The target was a bacterial acylphosphatase.

Target sequence: MKGTRWLFSGRVQGVGFRWTCAERARLLGLDGWVRNLPDGRVEVLAQGPAGLVRQLLDHMKSNPGSIHVDTVTESPEPAEPAEPGFRVRR

Starting nanobody (VHH), numbered sequentially along the chain: EVQLVESGGGQVETGGSLRLSCQASGSTSGIKLMAWFRQRPGKEREFVATIVSRINYPTYGSSVKGRFTISRDNAKSTVYLQMNSLKPEDTAVYYCYAKGRSSGSWGQGTQVTVSS

A model of the two together, with the target as the first chain:
């Protein structure tokens, strides 16, 4: 099993991105985490079936609430020993 | 460890209906989400519908929304997929998926064939 990593750029910090992302990921049964980066981007790791991982990406790109995504960089990640659940990290 | 068994597949004419069932067994108390996926000929396995166990909240893929309904029977650890207004494009092997605390499990699949 492999995870997917995203780097979101745009108006993505201070606008509820991390909480919105975690809420949706939990509804989709995904494991992983979301965190703010010092450069103003938001980093997301999502682990689960590809179709559910794609649903999370599509939701965040729909610009819910005050969120405005400019670009997303996607990369595969090797699977790690799972921490169950989806967390907001520092 | 969760074992999943799908049933209810078969052949049906365009416009027809089928109801798929997925029975979970084993360590079922930890199941957080159950879902249906399908693999159409020559395609990757794709999302069809999910249901979150705790809140009974459904989510659907765009190609099936309005035609398919996912539901579950908590007492039997069973999830259903009611498929209405079937089209030839719905022809696929349908797989049940269950997400537990740390890992997910897949069923072996059931064939659905929709004829013109």
């Amino acid at each position: 099993m492999k995870g997917t990593r995203w780097l979101f750029s745009g108006r993505v910090q201070g606008v509820g991105f991390r909480w919105t992302c975690a809420e949706r990921a939990r509804l989709l049964g995904l494991d992983g985490w979301v965190r703010n980066l010092p450069d103003g981007r938001v980093e997301v790791l999502a682990q689960g079936p590809a179709g559910l991982v794609r649903q999370l990406l599509d939701h965040m790109k729909s610009n819910p609430g005050s969120i405005h995504v400019d670009t997303v960089t996607e990369s595969p990640e090797p699977a790690e020993p799972a921490e169950p659940g989806f967390r907001v990290r520092r | 460890e969760v074992q999943l068994v799908e049933s209810g597949g078969g052949q049906v004419e365009t416009g027809g209906s089928l109801r798929l069932s997925c029975q979970a067994s084993g360590s079922t108390s930890g199941i957080k989400l159950m879902a249906w996926f399908r693999q159409r000929p020559g395609k990757e396995r794709e999302f069809v519908a999910t249901i979150v166990s705790r809140i009974n909240y459904p989510t659907y893929g765009s190609s099936v929304k309005g035609r398919f309904t996912i539901s579950r029977d908590n007492a039997k650890s069973t999830v259903y997929l009611q498929m209405n207004s079937l089209k030839p494009e719905d022809t696929a092997v349908y797989y049940c998926y269950a997400k537990g605390r740390s890992s997910g499990s897949w069923g072996q699949g059931t064939q659905v064939t929709v004829s013109s």

All structures and binding effects here are model predictions, and experiments might show something different.

## Variant 1: S102Q

When S102Q was introduced, the predicted complex was about as tight as with the starting design, which remained the reference (the best design so far). Ser102, in the binder's CDR3, only grazed the target's Asp31 and Pro84. The longer glutamine rested against Pro84, but the closer contact with this loop brought no apparent benefit.

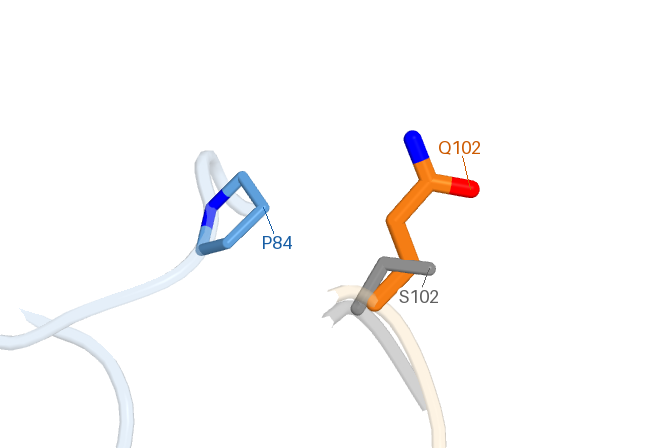
S102Q beside target Pro84, with the old side chain in gray, the new one in orange and target residues in blue. Each close-up shows one of several predicted models, with close polar atoms joined by dashes; a bond that most other predictions lack is treated as absent in the text.

## Variant 2: Y97F and K99G

The binder with Y97F and K99G was a far weaker predicted hit than the reference. In CDR3, Tyr97 had lain against the target's Pro49, and Lys99 had formed a salt bridge with its Asp31. The replacements removed the tyrosine hydroxyl and the whole lysine side chain, and the binder could no longer be placed reliably. Either change could have been responsible.

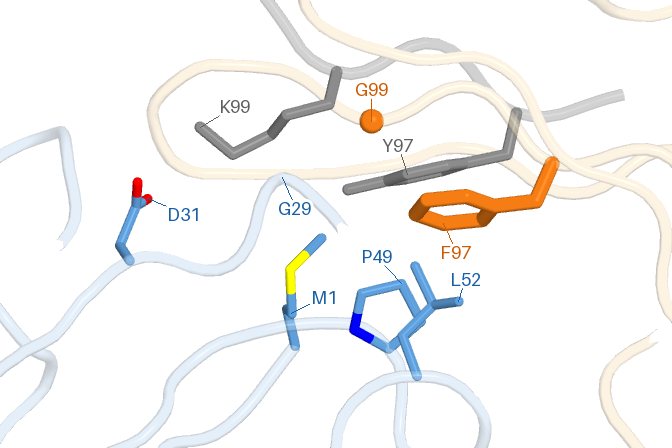
Y97F and K99G with target Met1, Gly29, Asp31, Pro49 and Leu52.

## Variant 3: Y97V

Predicted binding after Y97V was sharply reduced, and no dependable binding mode emerged. Valine is hydrophobic but short, and probably could not replace the broad ring that the binder's Tyr97 laid against the target's Pro49. The loss occurred even with Lys99 still present.

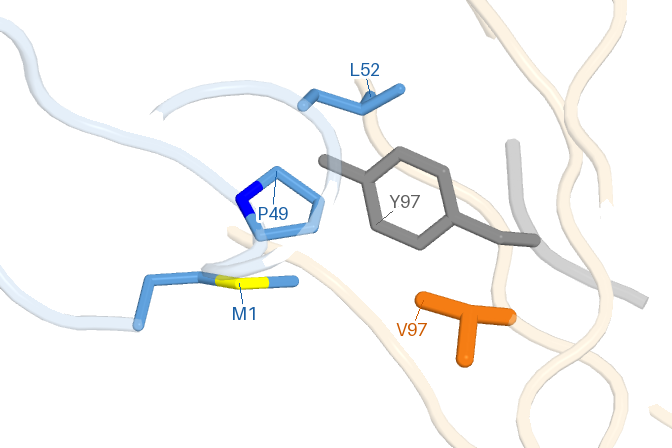
Y97V with target Met1, Pro49 and Leu52.

## Variant 4: V52N

When it came to V52N, predicted binding got better. Val52, in CDR2, had sat against the target's helical Leu27, whereas the polar asparagine only brushed Arg26 and Leu27. New contacts appeared nearby: the binder's Thr50 met target Leu52, its Ile55 met Leu27, and its Tyr57 hydrogen-bonded to Arg24. The gain may therefore have come from the way the surrounding loop settled. This variant became the reference.

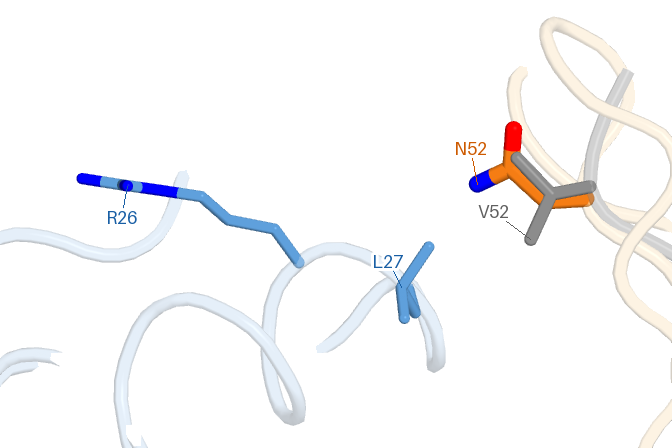
V52N with target Arg26 and Leu27.

## Variant 5: S102R

With S102R introduced, the modelled complex was essentially no different in strength. The binder's Ser102 now lay against the target's Pro84, and arginine did the same without finding a partner for its charge. Across the interface, the binder's Tyr57 lost both its hydrogen bond and its packing with target Arg24, at no evident net cost. Serine was kept.

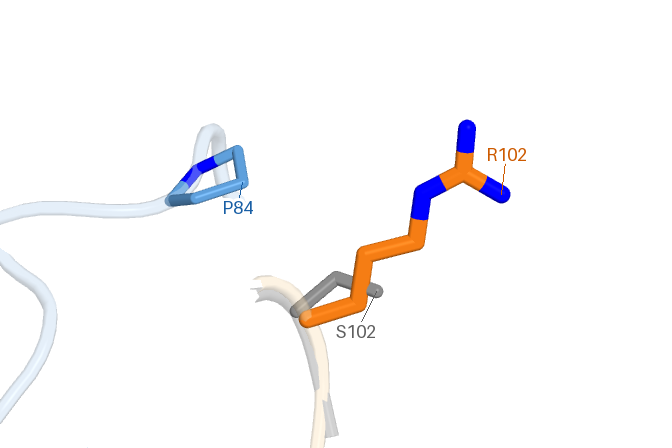
S102R beside target Pro84.

## Variant 6: Y57F

The binder with Y57F was predicted to be comparable to the reference. Tyr57, in CDR2, had hydrogen-bonded to the target's Arg24 while leaning on Arg24 and Leu27. Phenylalanine gave up the bond but kept both ring contacts, suggesting that the hydroxyl added little. The replacement was not carried forward.

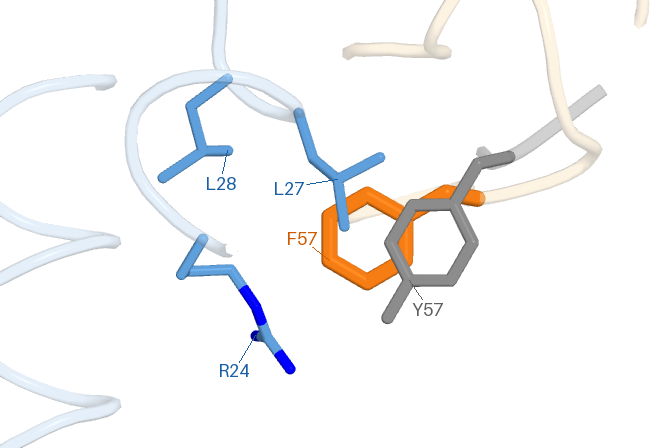
Y57F with target Arg24, Leu27 and Leu28.

## Variant 7: T59E and Y97F

Binding after T59E and Y97F was predicted to fall steeply, with the binder's placement left uncertain. Thr59, in CDR2, had made only glancing contact with the target's Gln55, while Tyr97 covered its Pro49 and Leu52. This second loss involving Phe97 hinted that the tyrosine hydroxyl mattered, but the new negative charge at binder position 59 could also have been the cause.

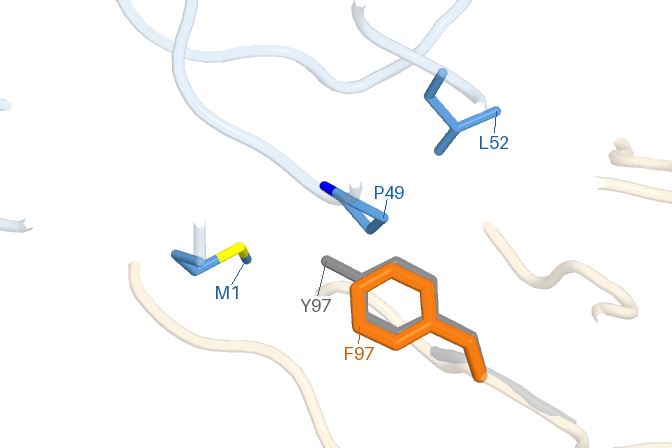
Y97F with target Met1, Pro49 and Leu52.

## Variant 8: K99H

As for K99H, predicted binding got much worse, and no convincing complex formed. Histidine is shorter than lysine and mostly uncharged at neutral pH, so it was probably a poor partner for the target's Asp31. This single replacement pointed to the binder's Lys99 salt bridge as an anchor.

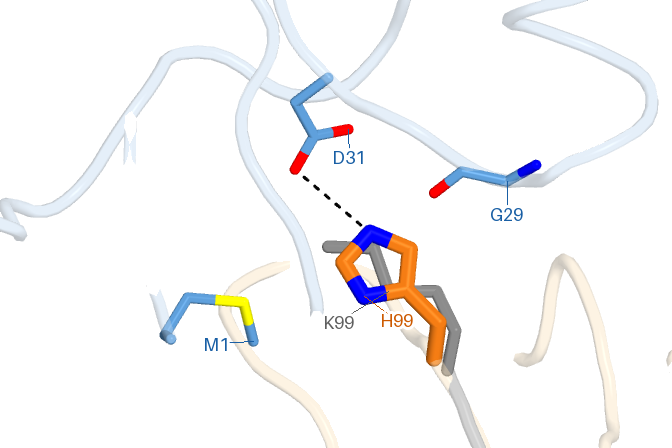
K99H with target Met1, Gly29 and Asp31.

## Variant 9: Y97W and K99L

When Y97W and K99L were introduced, the predicted complex was far weaker and had no well-defined geometry. In the binder's CDR3, tryptophan put a bulkier ring where tyrosine had fitted against the target's Pro49 and Leu52, and leucine offered no charge to pair with Asp31. The two effects could not be separated.

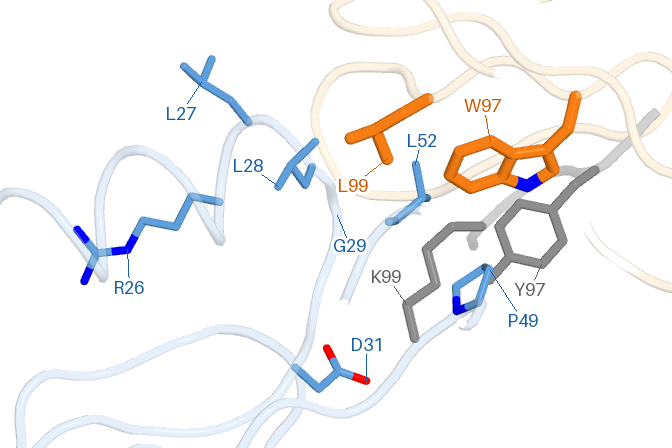
Y97W and K99L with target Arg26, Leu27, Leu28, Gly29, Asp31, Pro49 and Leu52.

## Variant 10: Y97R

The binder with Y97R ranked far below the reference in predicted binding and could not be positioned with confidence. The target's Pro49 and Leu52 form a nonpolar patch, which likely suited the flat ring of Tyr97 much better than a flexible, charged arginine.

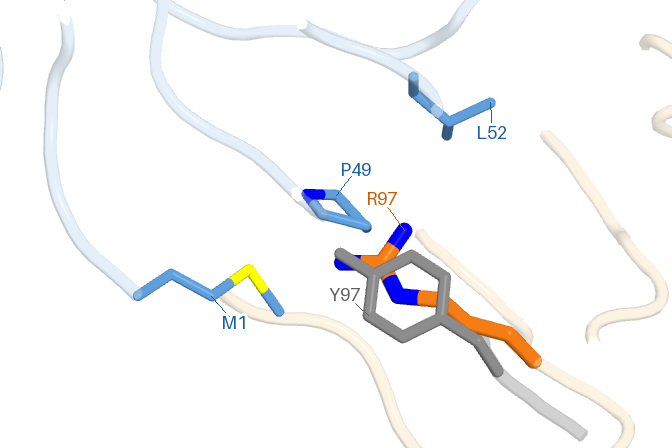
Y97R with target Met1, Pro49 and Leu52.

## Variant 11: L33E and K99N

Expected binding after L33E and K99N was greatly reduced, and the binder had no reliable orientation. Leu33, in CDR1, had made a hydrophobic contact with the target's Leu28, an unpromising neighbor for a carboxylate. Asparagine meanwhile removed the charge that Lys99 had offered to target Asp31. Both were plausible causes.

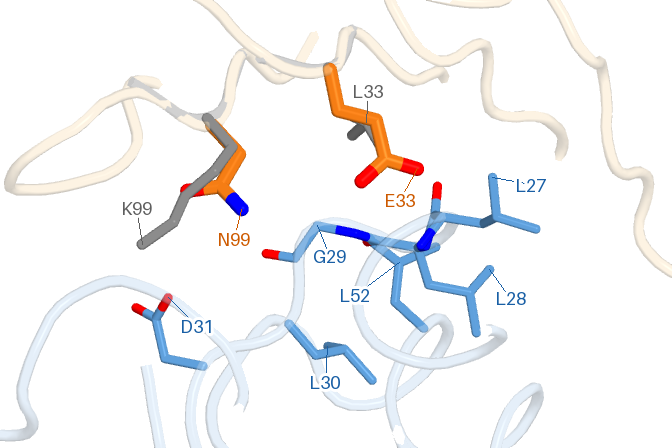
L33E and K99N laid onto the earlier design's pose, with target Leu27, Leu28, Gly29, Leu30, Asp31 and Leu52.

## Variant 12: L33V

In the case of L33V, predicted binding improved. The binder's valine kept the contact with target Leu28 and added one with Gly29, just past the helix. A smaller nonpolar side chain may have let the two surfaces sit closer. The binder's Tyr57 lost its hydrogen bond and packing with target Arg24, again suggesting that these were dispensable. This variant, carrying V52N and L33V, became the reference.

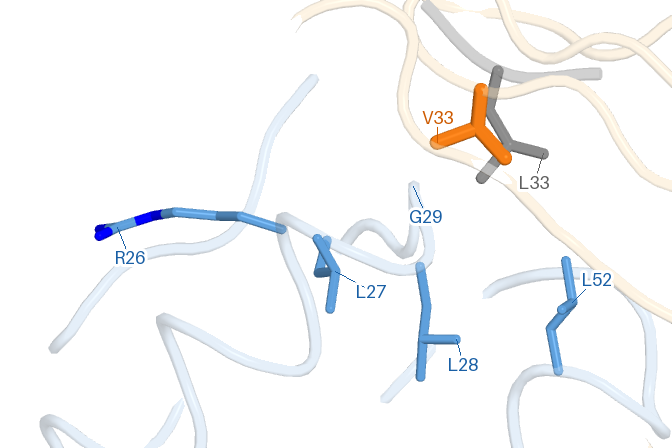
L33V with target Arg26, Leu27, Leu28, Gly29 and Leu52.

## Variant 13: Y57F and S102R

With Y57F and S102R introduced together, the computed complex was about as tight as before. The binder's Phe57 kept the tyrosine's contact with target Leu27 and also reached Arg24. Its Arg102 only skimmed Asp31 and Pro84, where serine had rested on Pro84. Each replacement had also been neutral alone, and the reference stayed the same.

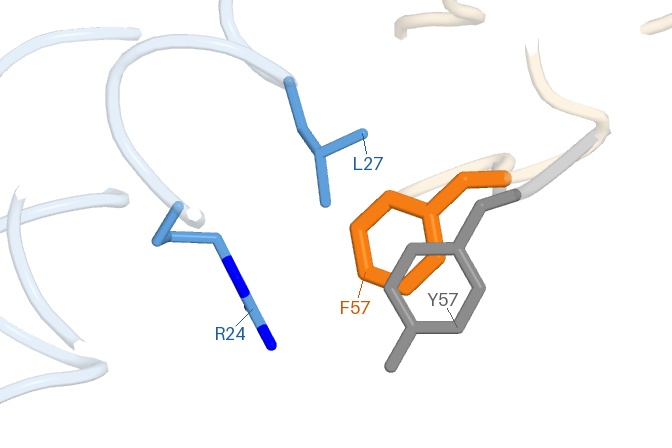
Y57F with target Arg24 and Leu27.

## Variant 14: Y97L

The binder with Y97L was a weaker predicted hit than the reference. Leucine still reached the target's Pro49 but not its Leu52, and other contacts shifted. The binder's Phe37 traded Pro49 for Gly51, Phe47 lost Gly51, and Val33 lost Gly29. Its Lys32 gained a salt bridge to Asp31 and Lys99 a hydrogen bond to the Gly29 backbone, but these did not compensate. The loss was milder than with valine or arginine, perhaps because leucine retained part of the tyrosine's nonpolar coverage.

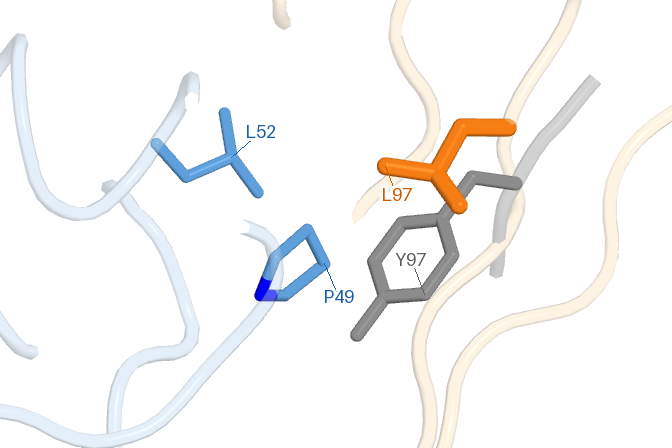
Y97L with target Pro49 and Leu52.

## Variant 15: S102R

Predicted binding after S102R, this time on the reference containing Val33, appeared unchanged. Serine and arginine both lay against the target's Pro84, and the added length and charge made no new interaction. The binder kept Ser102.

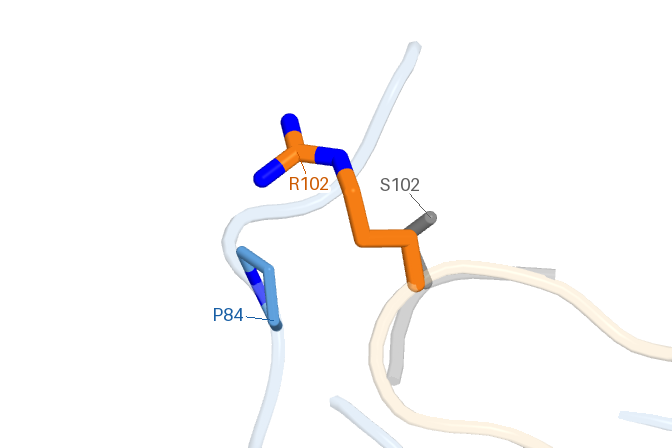
S102R beside target Pro84.

## Variant 16: K99N

When it came to K99N alone, predicted binding got far worse. The binder's Lys99 had lain along target Gly29 and paired with Asp31. Asparagine hydrogen-bonded to the Gly29 backbone, and the binder's Tyr57 regained its bond and packing with Arg24, but the salt bridge was gone. Neutral hydrogen bonds apparently could not stand in for that charge pair.

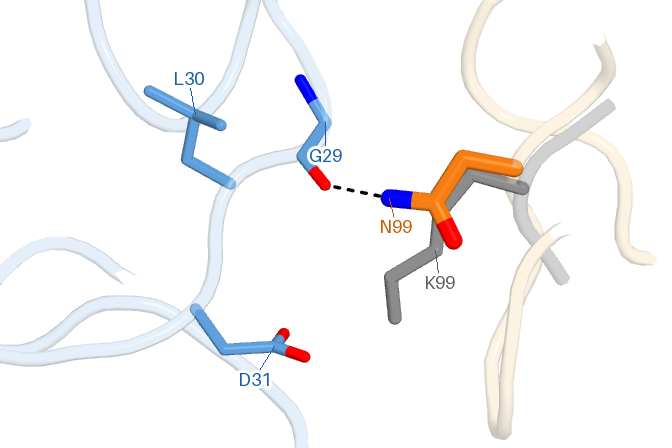
K99N with target Gly29, Leu30 and Asp31.

## Variant 17: S53M and Y57F

When S53M and Y57F were introduced, the predicted complex was tighter. Both lay in CDR2. Neither serine nor methionine at position 53 made lasting contact with the target, and Phe57 sat against target Leu27 as tyrosine had, so the contacts did not explain the gain. The earlier neutral results with Y57F hinted at a role for Met53, but S53M was never tested alone. This variant became the reference, with both replacements retained.

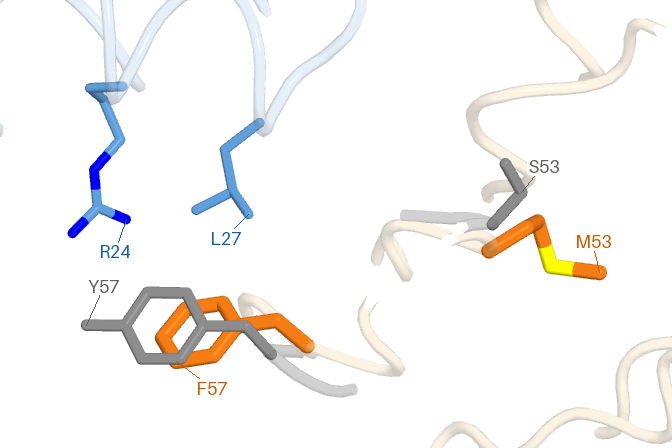
Y57F and S53M with target Arg24 and Leu27.

## Variant 18: G104S

The binder with G104S was on a par with the reference in predicted binding. Neither glycine nor serine at this CDR3 position touched the target consistently, and the small added side chain seemed simply to be tolerated. Glycine was kept.

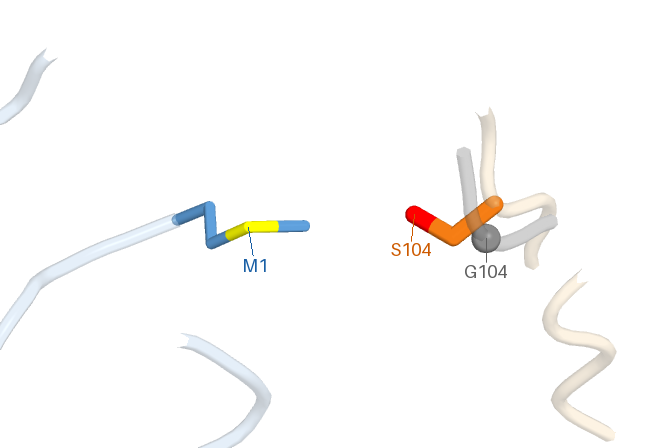
G104S with target Met1.

## Final design and target preferences

The best design was variant 17, carrying L33V, V52N, S53M and Y57F. Its predicted binding was far better than that of the starting nanobody, although the modelled interface was only moderately certain.

Final sequence: EVQLVESGGGQVETGGSLRLSCQASGSTSGIKVMAWFRQRPGKEREFVATINMRINFPTYGSSVKGRFTISRDNAKSTVYLQMNSLKPEDTAVYYCYAKGRSSGSWGQGTQVTVSS

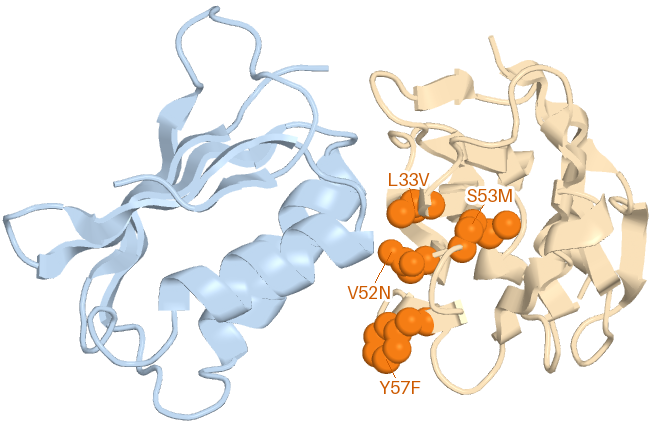
The whole final complex, with the target in pale blue, the binder in pale orange and side chains that differ from the start as orange spheres.

The predictions favored two CDR3 anchors: a long, positively charged lysine at binder position 99 to pair with target Asp31, and a tyrosine at 97 to cover target Pro49 and Leu52. The binder's framework residues Phe37, Phe47 and Trp106, together with Thr50 in CDR2, completed the largely nonpolar surface against target Pro49, Gly51, Leu52 and Gln55, though none of those four was varied.

Against target Leu28 and Gly29, the predictions favored a compact hydrophobic valine at binder position 33. Around target Leu27, they favored asparagine at 52, which hydrogen-bonded to the Leu27 backbone in the final model, alongside Ile55 and an aromatic ring at 57. Met53 with Phe57 was favored as a pair. The replacements tried at 102 and 104 made little difference, and the hydrogen bond to target Arg24 appeared optional.

The changes to avoid, on these predictions, were removing the charge at binder position 99 and putting an aliphatic or charged side chain at 97. Phenylalanine or tryptophan at 97 and glutamate at 33 or 59 appeared only in strongly disfavored double replacements, so they remained suspect without being individually shown to harm predicted binding.